# Designing a minibinder for hydrogenase maturation factor HypA

Target, HypA: MHEWALAESVIKTAVEHAARGKLRSVSEVAVFLGELQSIDKEIFAFALAELVKSSFKGLSGCKFRLLAEPAAFKCKACSKEFTLKVLKKTEEEAENIHFIPEMAHTFLKCPRCKSPDFDITAGRGVSIKFIKGEA

Starting binder: GLRFQIEIEFLYRGKPVRARVYRDENGIYIAYVEYKGTILLFELDMERLDVEEIKRQVIAILDENQ

This is the structural model for those sequences.
């Protein structure tokens, strides 16, 4: 189940950072959930809570803050940077399309030049925004 | 290992902030920010060492933790 694998990656990274920072305790871990990442937040939060029980004791009782990371794109043809918010308005005007953010990259075109060739520059995967603790 | 890069200090809301910046084996910059007895750790979003950018990102993280 990919929520568990993503949660394991977060816990592993948090433990590594806490160890490198010589933190005695961690009170909070803020986690970015990419807008393009297909994820069930309830399953992910449950997995974090379970995995923390078997990890470094300094994470015992830490709070996880789940934050959305907006998707960002850069057109390879004209270098226009754009987001899903801009595209959603455009698509709603031109086509009556129900838009699922996790599938957006399959249907998207640059809002300026209409090229389908773009890079995803943010909003994919999960990552740690910050770790808060005491030495 | 982490390689120490720079330490900066400045006032935030009238109290000292100490940010120590390291670079990991993958070239990622990591900030260890001490403020009012608490440590915040986060990955800096920068391609090269930039003191003004470090300060901006440290202030942004502190703003979110007030």

All structures here are computed models, and each effect on binding is a prediction drawn from them, not a measurement.

## The binder's fourth strand and helix

What happens when p.Thr38Ser and p.Leu41Phe are made together in the starting binder's fourth strand?

Prediction: The mutant is far less likely to bind, by the model. Originally, binder Thr38 rests against target Lys132, while Leu41 touches target Leu23 and forms a backbone hydrogen bond with target Ile131. The mutant cannot be placed reliably on HypA, and neither mutation can be blamed individually. The starting binder remains the working design.

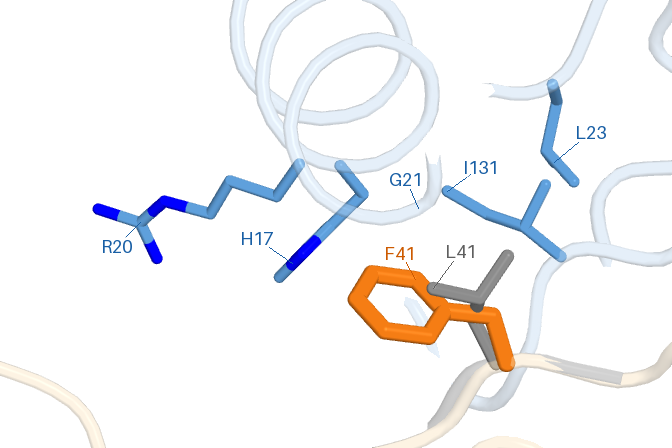
Binder p.Leu41Phe near target His17, Arg20, Gly21, Leu23 and Ile131, with the old side chain gray, the new one orange and target residues blue. Dashes in these pictures mark polar contacts in a single prediction; the text goes by what most predictions agree on, which may be fewer bonds.

How does an acidic side chain fare in that strand, as p.Leu41Glu?

Prediction: The modelled interaction gets weaker. Glu41 keeps the backbone bond, lies against target His17 and Ile131, and hydrogen-bonds to His17, but it gives up Leu23. Binder Thr38 also loses target Lys132, and binder Ile61 loses target Lys129. The new polar contact probably cannot repay the cost of putting a charge among nonpolar side chains. Leu41 stays.

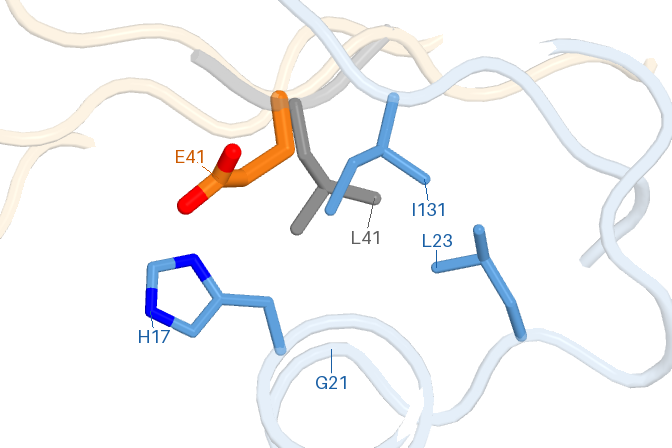
Binder p.Leu41Glu with target His17, Gly21, Leu23 and Ile131.

What does p.Ile61Trp do in the binder's helix?

Prediction: It comes out far behind in the prediction. Ile61 sits against target Lys129 and Phe130, whereas the tryptophan mutant has no dependable bound arrangement. A large double ring may not fit where the helix meets the target's strand. The working design keeps isoleucine.

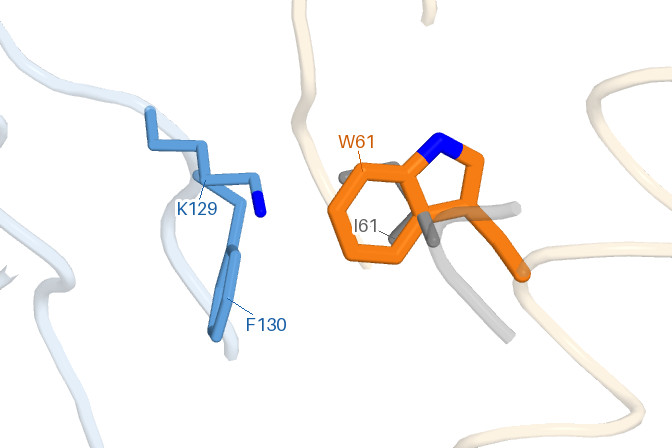
Binder p.Ile61Trp beside target Lys129 and Phe130.

What follows from pairing p.Ile30Gln, in the third strand, with p.Glu64Arg, in the helix?

Prediction: This mutant is expected to be a much weaker binder. Ile30 only grazes target His17 and Arg20, and Gln30 grazes just His17. Glu64 forms a salt bridge with target Lys129, while Arg64 finds no lasting partner. The binder's Glu25 also loses its salt bridge to target Arg20, and Ile61 leaves Lys129. Placing a positive charge near lysine is a plausible cause, though the pair does not isolate it. Both mutations are dropped.

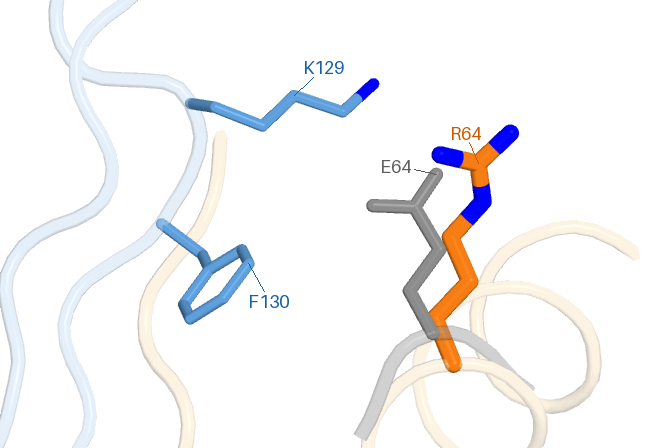
Binder p.Glu64Arg near target Lys129 and Phe130.

Back in the fourth strand, what is the effect of p.Leu41Tyr?

Prediction: The predicted effect is strongly negative. Tyr41 preserves the backbone bond to target Ile131, but its side chain meets His17 instead of Leu23. As with glutamate, losing Leu23 accompanies a poorer result, suggesting that this spot suits a compact aliphatic group better than a long, polar-tipped ring. Leucine is retained.

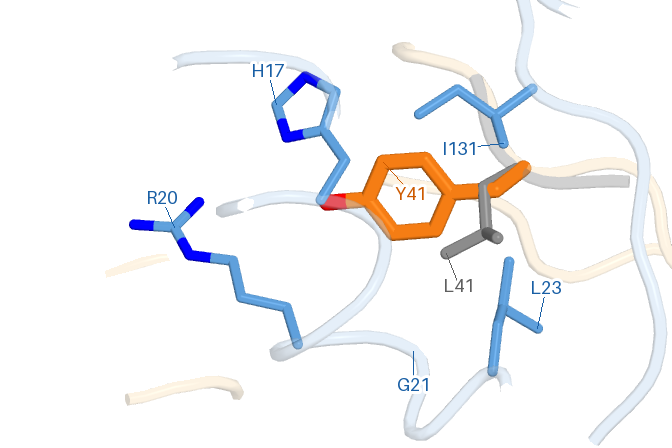
Binder p.Leu41Tyr among target His17, Arg20, Gly21, Leu23 and Ile131.

How does the helix respond to p.Ile61Thr?

Prediction: Binding becomes far less likely, by the model. No reliable complex emerges to replace the one in which Ile61 meets target Lys129 and Phe130. Threonine is branched like isoleucine, but smaller and polar. Taken with tryptophan, it suggests that this position needs both nonpolar character and the right size. The working design is unchanged.

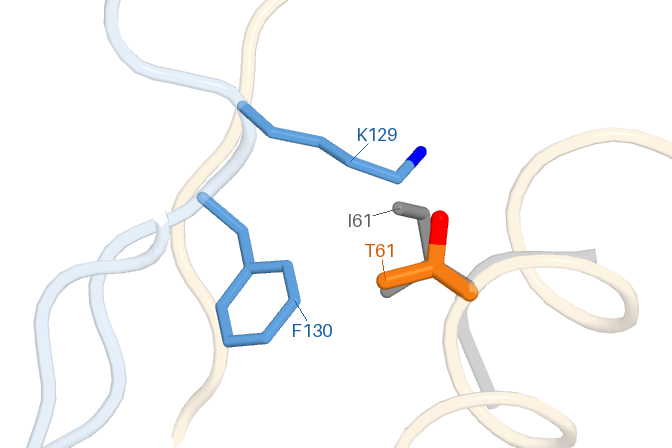
Binder p.Ile61Thr beside target Lys129 and Phe130.

## Around the rim of the interface

What does p.Ile30Arg do by itself in the third strand?

Prediction: The mutant comes out about level in the prediction. Arg30 merely brushes target His17, where Ile30 brushed both His17 and Arg20, and binder Ile61 loses its contact with target Lys129. Position 30 seems too peripheral for this swap to matter much, which adds suspicion, without proof, to p.Glu64Arg in the earlier pair. Ile30 is kept.

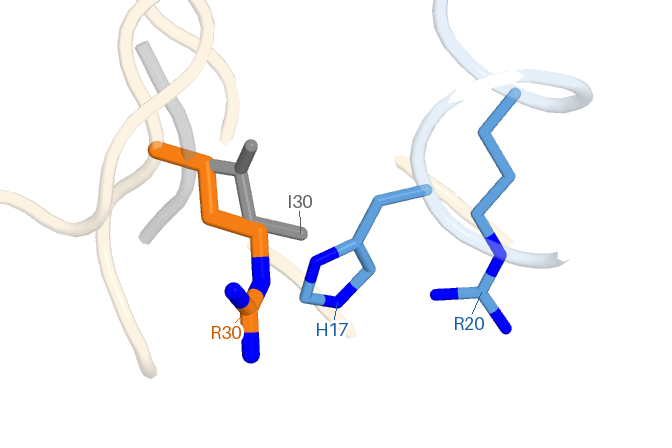
Binder p.Ile30Arg near target His17 and Arg20.

What happens with p.Thr38Trp and p.Glu43Pro, both in the fourth strand?

Prediction: The modelled interaction gets stronger. Trp38 lies against target Lys132, as threonine did, and its broad ring may cover more of the lysine's hydrocarbon stem. Glu43 only skims target His17 and Lys129, and Pro43 skims Ile128 and Lys129. Proline could help by restricting the backbone, but the credit cannot be divided between the mutations. Both enter the working design.

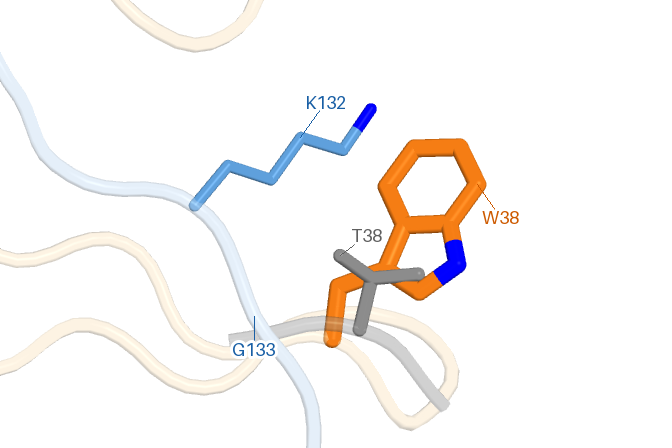
Binder p.Thr38Trp alongside target Lys132 and Gly133.

What comes of reversing a charge in the first strand, with p.Glu9Arg?

Prediction: The predicted effect is roughly neutral. Neither glutamate nor arginine makes steady contact with HypA here, which probably explains the indifference. Binder Leu41 loses a contact with target His17 that it makes in the working design, at no evident cost. Glu9 stays.

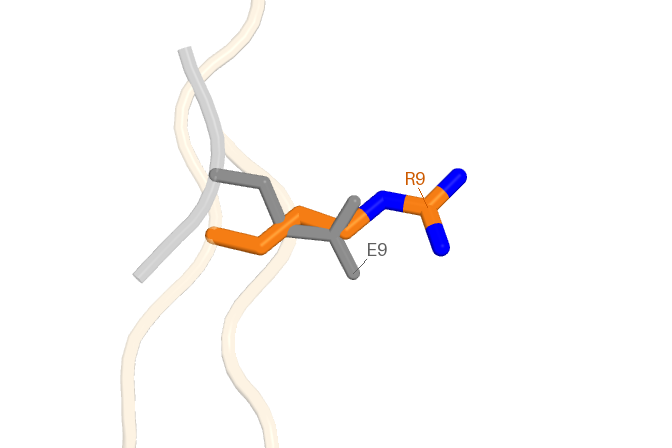
Binder p.Glu9Arg, with no target residue close enough to be drawn.

How do p.Glu64Gln and p.Asn65Pro play out at the end of the binder's helix?

Prediction: Together they come out far behind in the prediction. Gln64 lacks the charge for the salt bridge to target Lys129 and only brushes that residue, Phe130 and target Arg65. Binder Pro65 makes a backbone hydrogen bond to target Arg65 but abandons the Phe130 contact that Asn65 provided. Proline may also distort the helix. Either mutation could be responsible, and neither is kept.

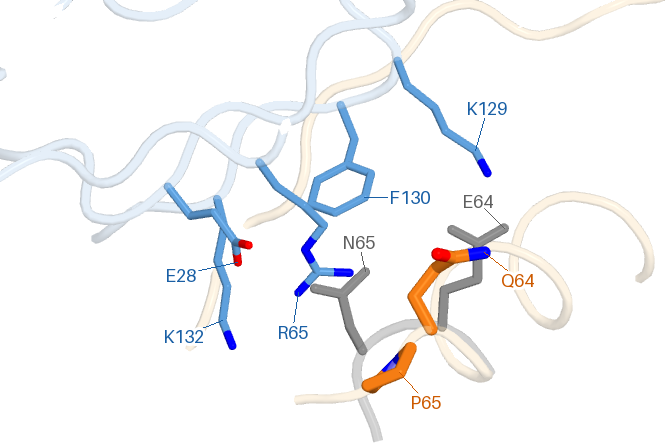
Binder p.Glu64Gln and p.Asn65Pro with target Glu28, Arg65, Lys129, Phe130 and Lys132.

## The face of the binder's sheet

What is the effect of removing a hydroxyl from the third strand, with p.Tyr32Phe?

Prediction: The mutant is expected to be a weaker binder. Tyr32 rests on target Gly21 and hydrogen-bonds to its backbone. Phe32 still covers Gly21 and also touches Arg20, but cannot form that bond. The hydroxyl therefore appears to contribute something the ring alone cannot, and tyrosine remains.

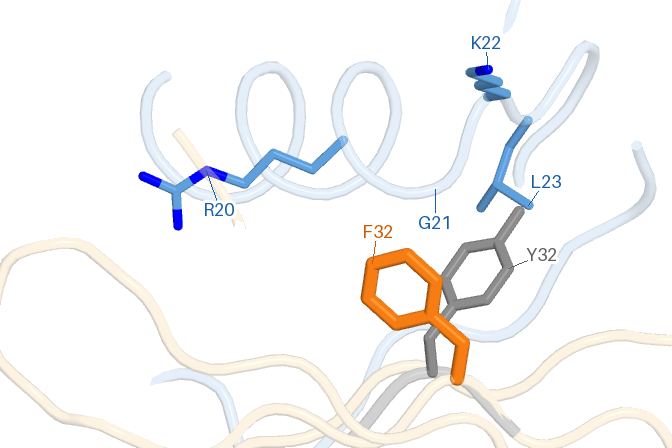
Binder p.Tyr32Phe near target Arg20, Gly21, Lys22 and Leu23.

How does p.Phe42Pro fare in the fourth strand?

Prediction: The predicted effect is negative, and large. Phe42 lies against target Phe130, whereas the proline mutant yields no trustworthy complex. Proline removes the aromatic ring and a backbone NH, right beside the residue that pairs with target Ile131, so both packing and strand geometry may suffer. The working design keeps Phe42.

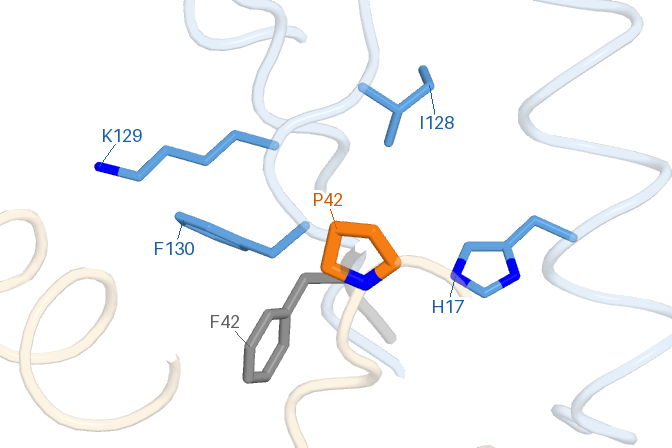
Binder p.Phe42Pro with target His17, Ile128, Lys129 and Phe130.

What happens with a small hydroxyl-bearing side chain in the third strand, p.Tyr32Ser?

Prediction: The model finds this mutant much less likely to bind. It has no settled position on HypA, so no new contacts can be read. Serine is probably too short either to cover target Gly21 or to reach its backbone as Tyr32 does. The milder loss with phenylalanine suggests that the ring matters as well as the hydroxyl. Tyr32 stays.

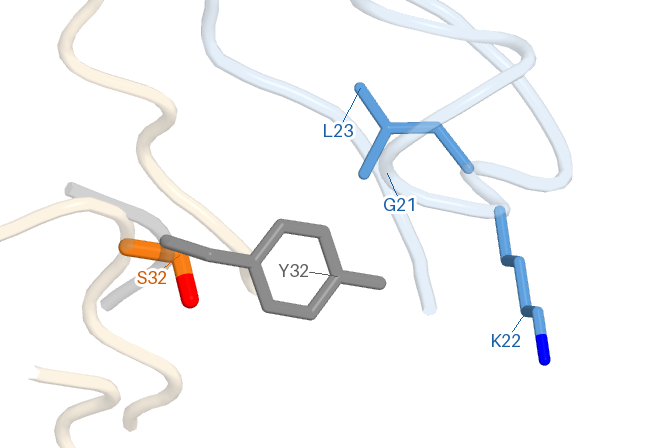
Binder p.Tyr32Ser near target Gly21, Lys22 and Leu23.

What does p.Leu41Phe do as a single mutation in the working design?

Prediction: The modelled interaction weakens. Leu41 touches target His17 and Leu23. Phe41 holds on to His17 and the backbone bond with Ile131, and leans on Ile131 too, but loses Leu23, just as glutamate and tyrosine did. Being nonpolar is apparently not enough, and shape seems to count. The earlier pair with p.Thr38Ser fared worse, though in a different background. Leucine is kept.

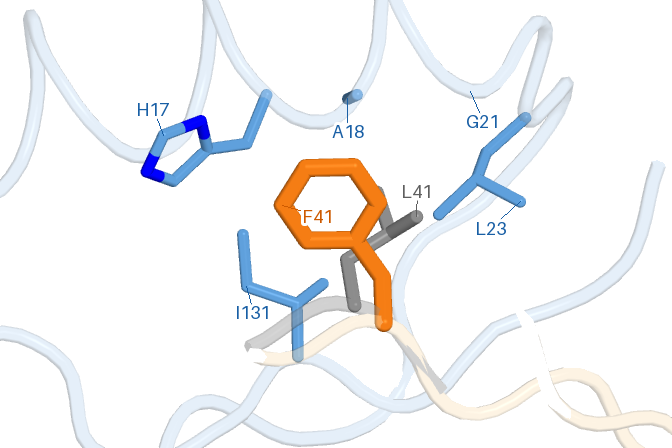
Binder p.Leu41Phe among target His17, Ala18, Gly21, Leu23 and Ile131.

## Where sheet and helix meet the target's strand

What results from combining p.Tyr32Ile in the sheet with p.Glu64Arg in the helix?

Prediction: A much weaker binder is expected. The model offers no convincing complex. Isoleucine cannot reproduce Tyr32's hydrogen bond to target Gly21, and arginine cannot replace Glu64 in the salt bridge with target Lys129. Both losses could matter, but their shares are unknown. The working design takes neither mutation.

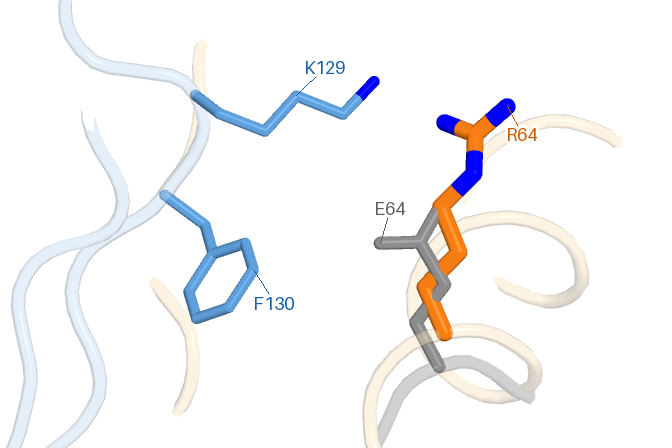
Binder p.Glu64Arg beside target Lys129 and Phe130.

How does p.Asn65Tyr affect the end of the binder's helix?

Prediction: The mutant falls far behind in the prediction. Like Asn65, Tyr65 touches target Phe130, and it adds packing against Lys132 and hydrogen bonds to target Glu28 and Lys132. These contacts do not explain the result, and they show that a richer-looking interface need not be favored. Asn65 is retained.

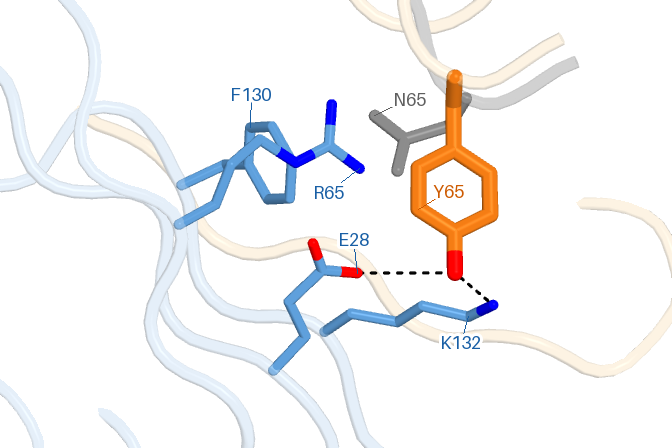
Binder p.Asn65Tyr with target Glu28, Arg65, Phe130 and Lys132.

What does trimming one carbon from the fourth strand do, with p.Ile39Val?

Prediction: The predicted effect is positive. Val39 keeps isoleucine's contact with target Leu23 and its backbone hydrogen bond to Gly133, while the contact with Ala135 drops out. The contacts give no clear reason for the gain, though valine is also a good strand former and may simply fit more easily. It joins the working design.

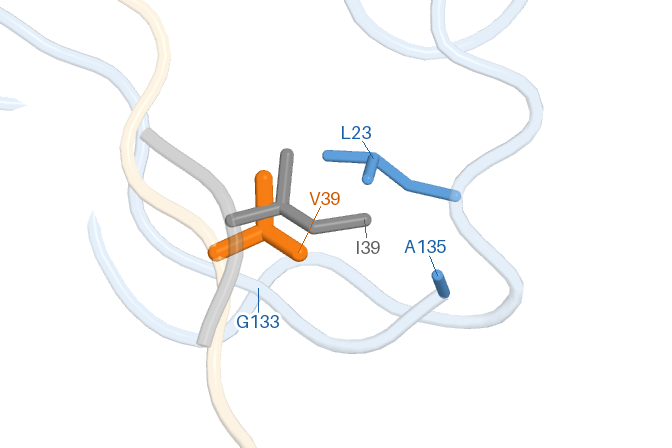
Binder p.Ile39Val near target Leu23, Gly133 and Ala135.

What happens when the side-chain branch is moved, with p.Leu41Ile?

Prediction: This mutant comes out ahead in the prediction. Ile41 keeps target Leu23 and the backbone bond to Ile131, and adds side-chain contact with His17 and Ile131. Binder Tyr32 gains a hydrogen bond to target His17 and a contact with Arg20, and Trp38 reaches target Gly133. Binder Glu25 loses its salt bridge to Arg20, Ile61 leaves target Lys129, and Glu64 loses a backbone hydrogen bond to target Arg65.

Of the substitutions at position 41, only isoleucine is seen to preserve Leu23. Its branch next to the backbone suits a strand and probably fits this nonpolar patch well. The working design adopts it.

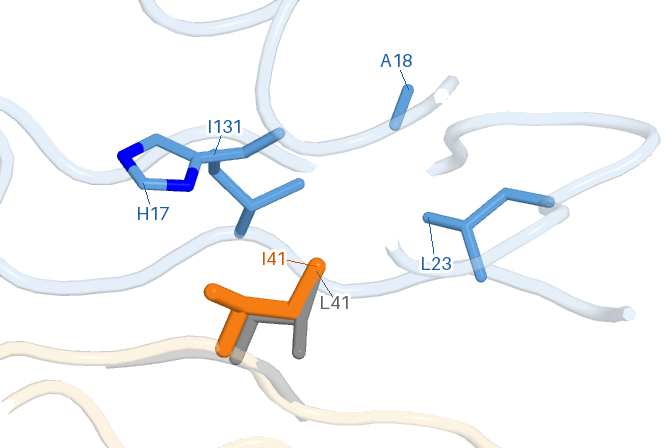
Binder p.Leu41Ile among target His17, Ala18, Leu23 and Ile131.

## What HypA asks of a binder

The best design carries p.Thr38Trp, p.Ile39Val, p.Leu41Ile and p.Glu43Pro. Its interface is modelled with confidence, and it is expected to be a much stronger binder than the starting one.

Final binder: GLRFQIEIEFLYRGKPVRARVYRDENGIYIAYVEYKGWVLIFPLDMERLDVEEIKRQVIAILDENQ

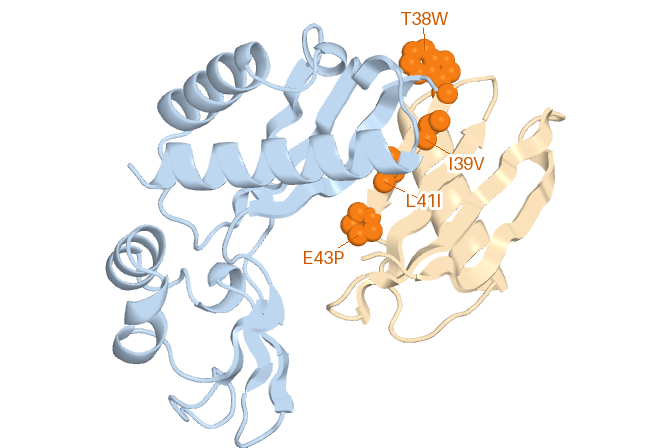
The whole final complex, with the target pale blue, the binder pale orange and side chains that differ from the start as orange spheres.

The predictions favor a binder strand that pairs with the target's, through backbone hydrogen bonds from binder positions 39 and 41 to target Gly133 and Ile131. Both positions suit compact, branched, nonpolar side chains that reach target Leu23: valine at 39 and isoleucine at 41. Tryptophan at 38 covers target Lys132 through Glu134, although its benefit is seen only together with Pro43.

Target Phe130 is met by binder Leu40, Phe42, Ile61 and Asn65. The predictions support keeping the ring at 42, a medium-sized nonpolar group at 61 and asparagine at 65. They also lean toward an acid at 64 opposite target Lys129, though that position is never changed alone. Against the target's helix, they favor tyrosine at 32, whose ring covers Arg20 and Gly21 and whose hydrogen bond goes to His17 in the final model. Binder positions 9 and 30 tolerate arginine without benefit.

The changes to avoid, by the model, are aromatic or acidic side chains at 41, proline at 42, tryptophan or threonine at 61, tyrosine at 65, and loss of the ring or hydroxyl at 32.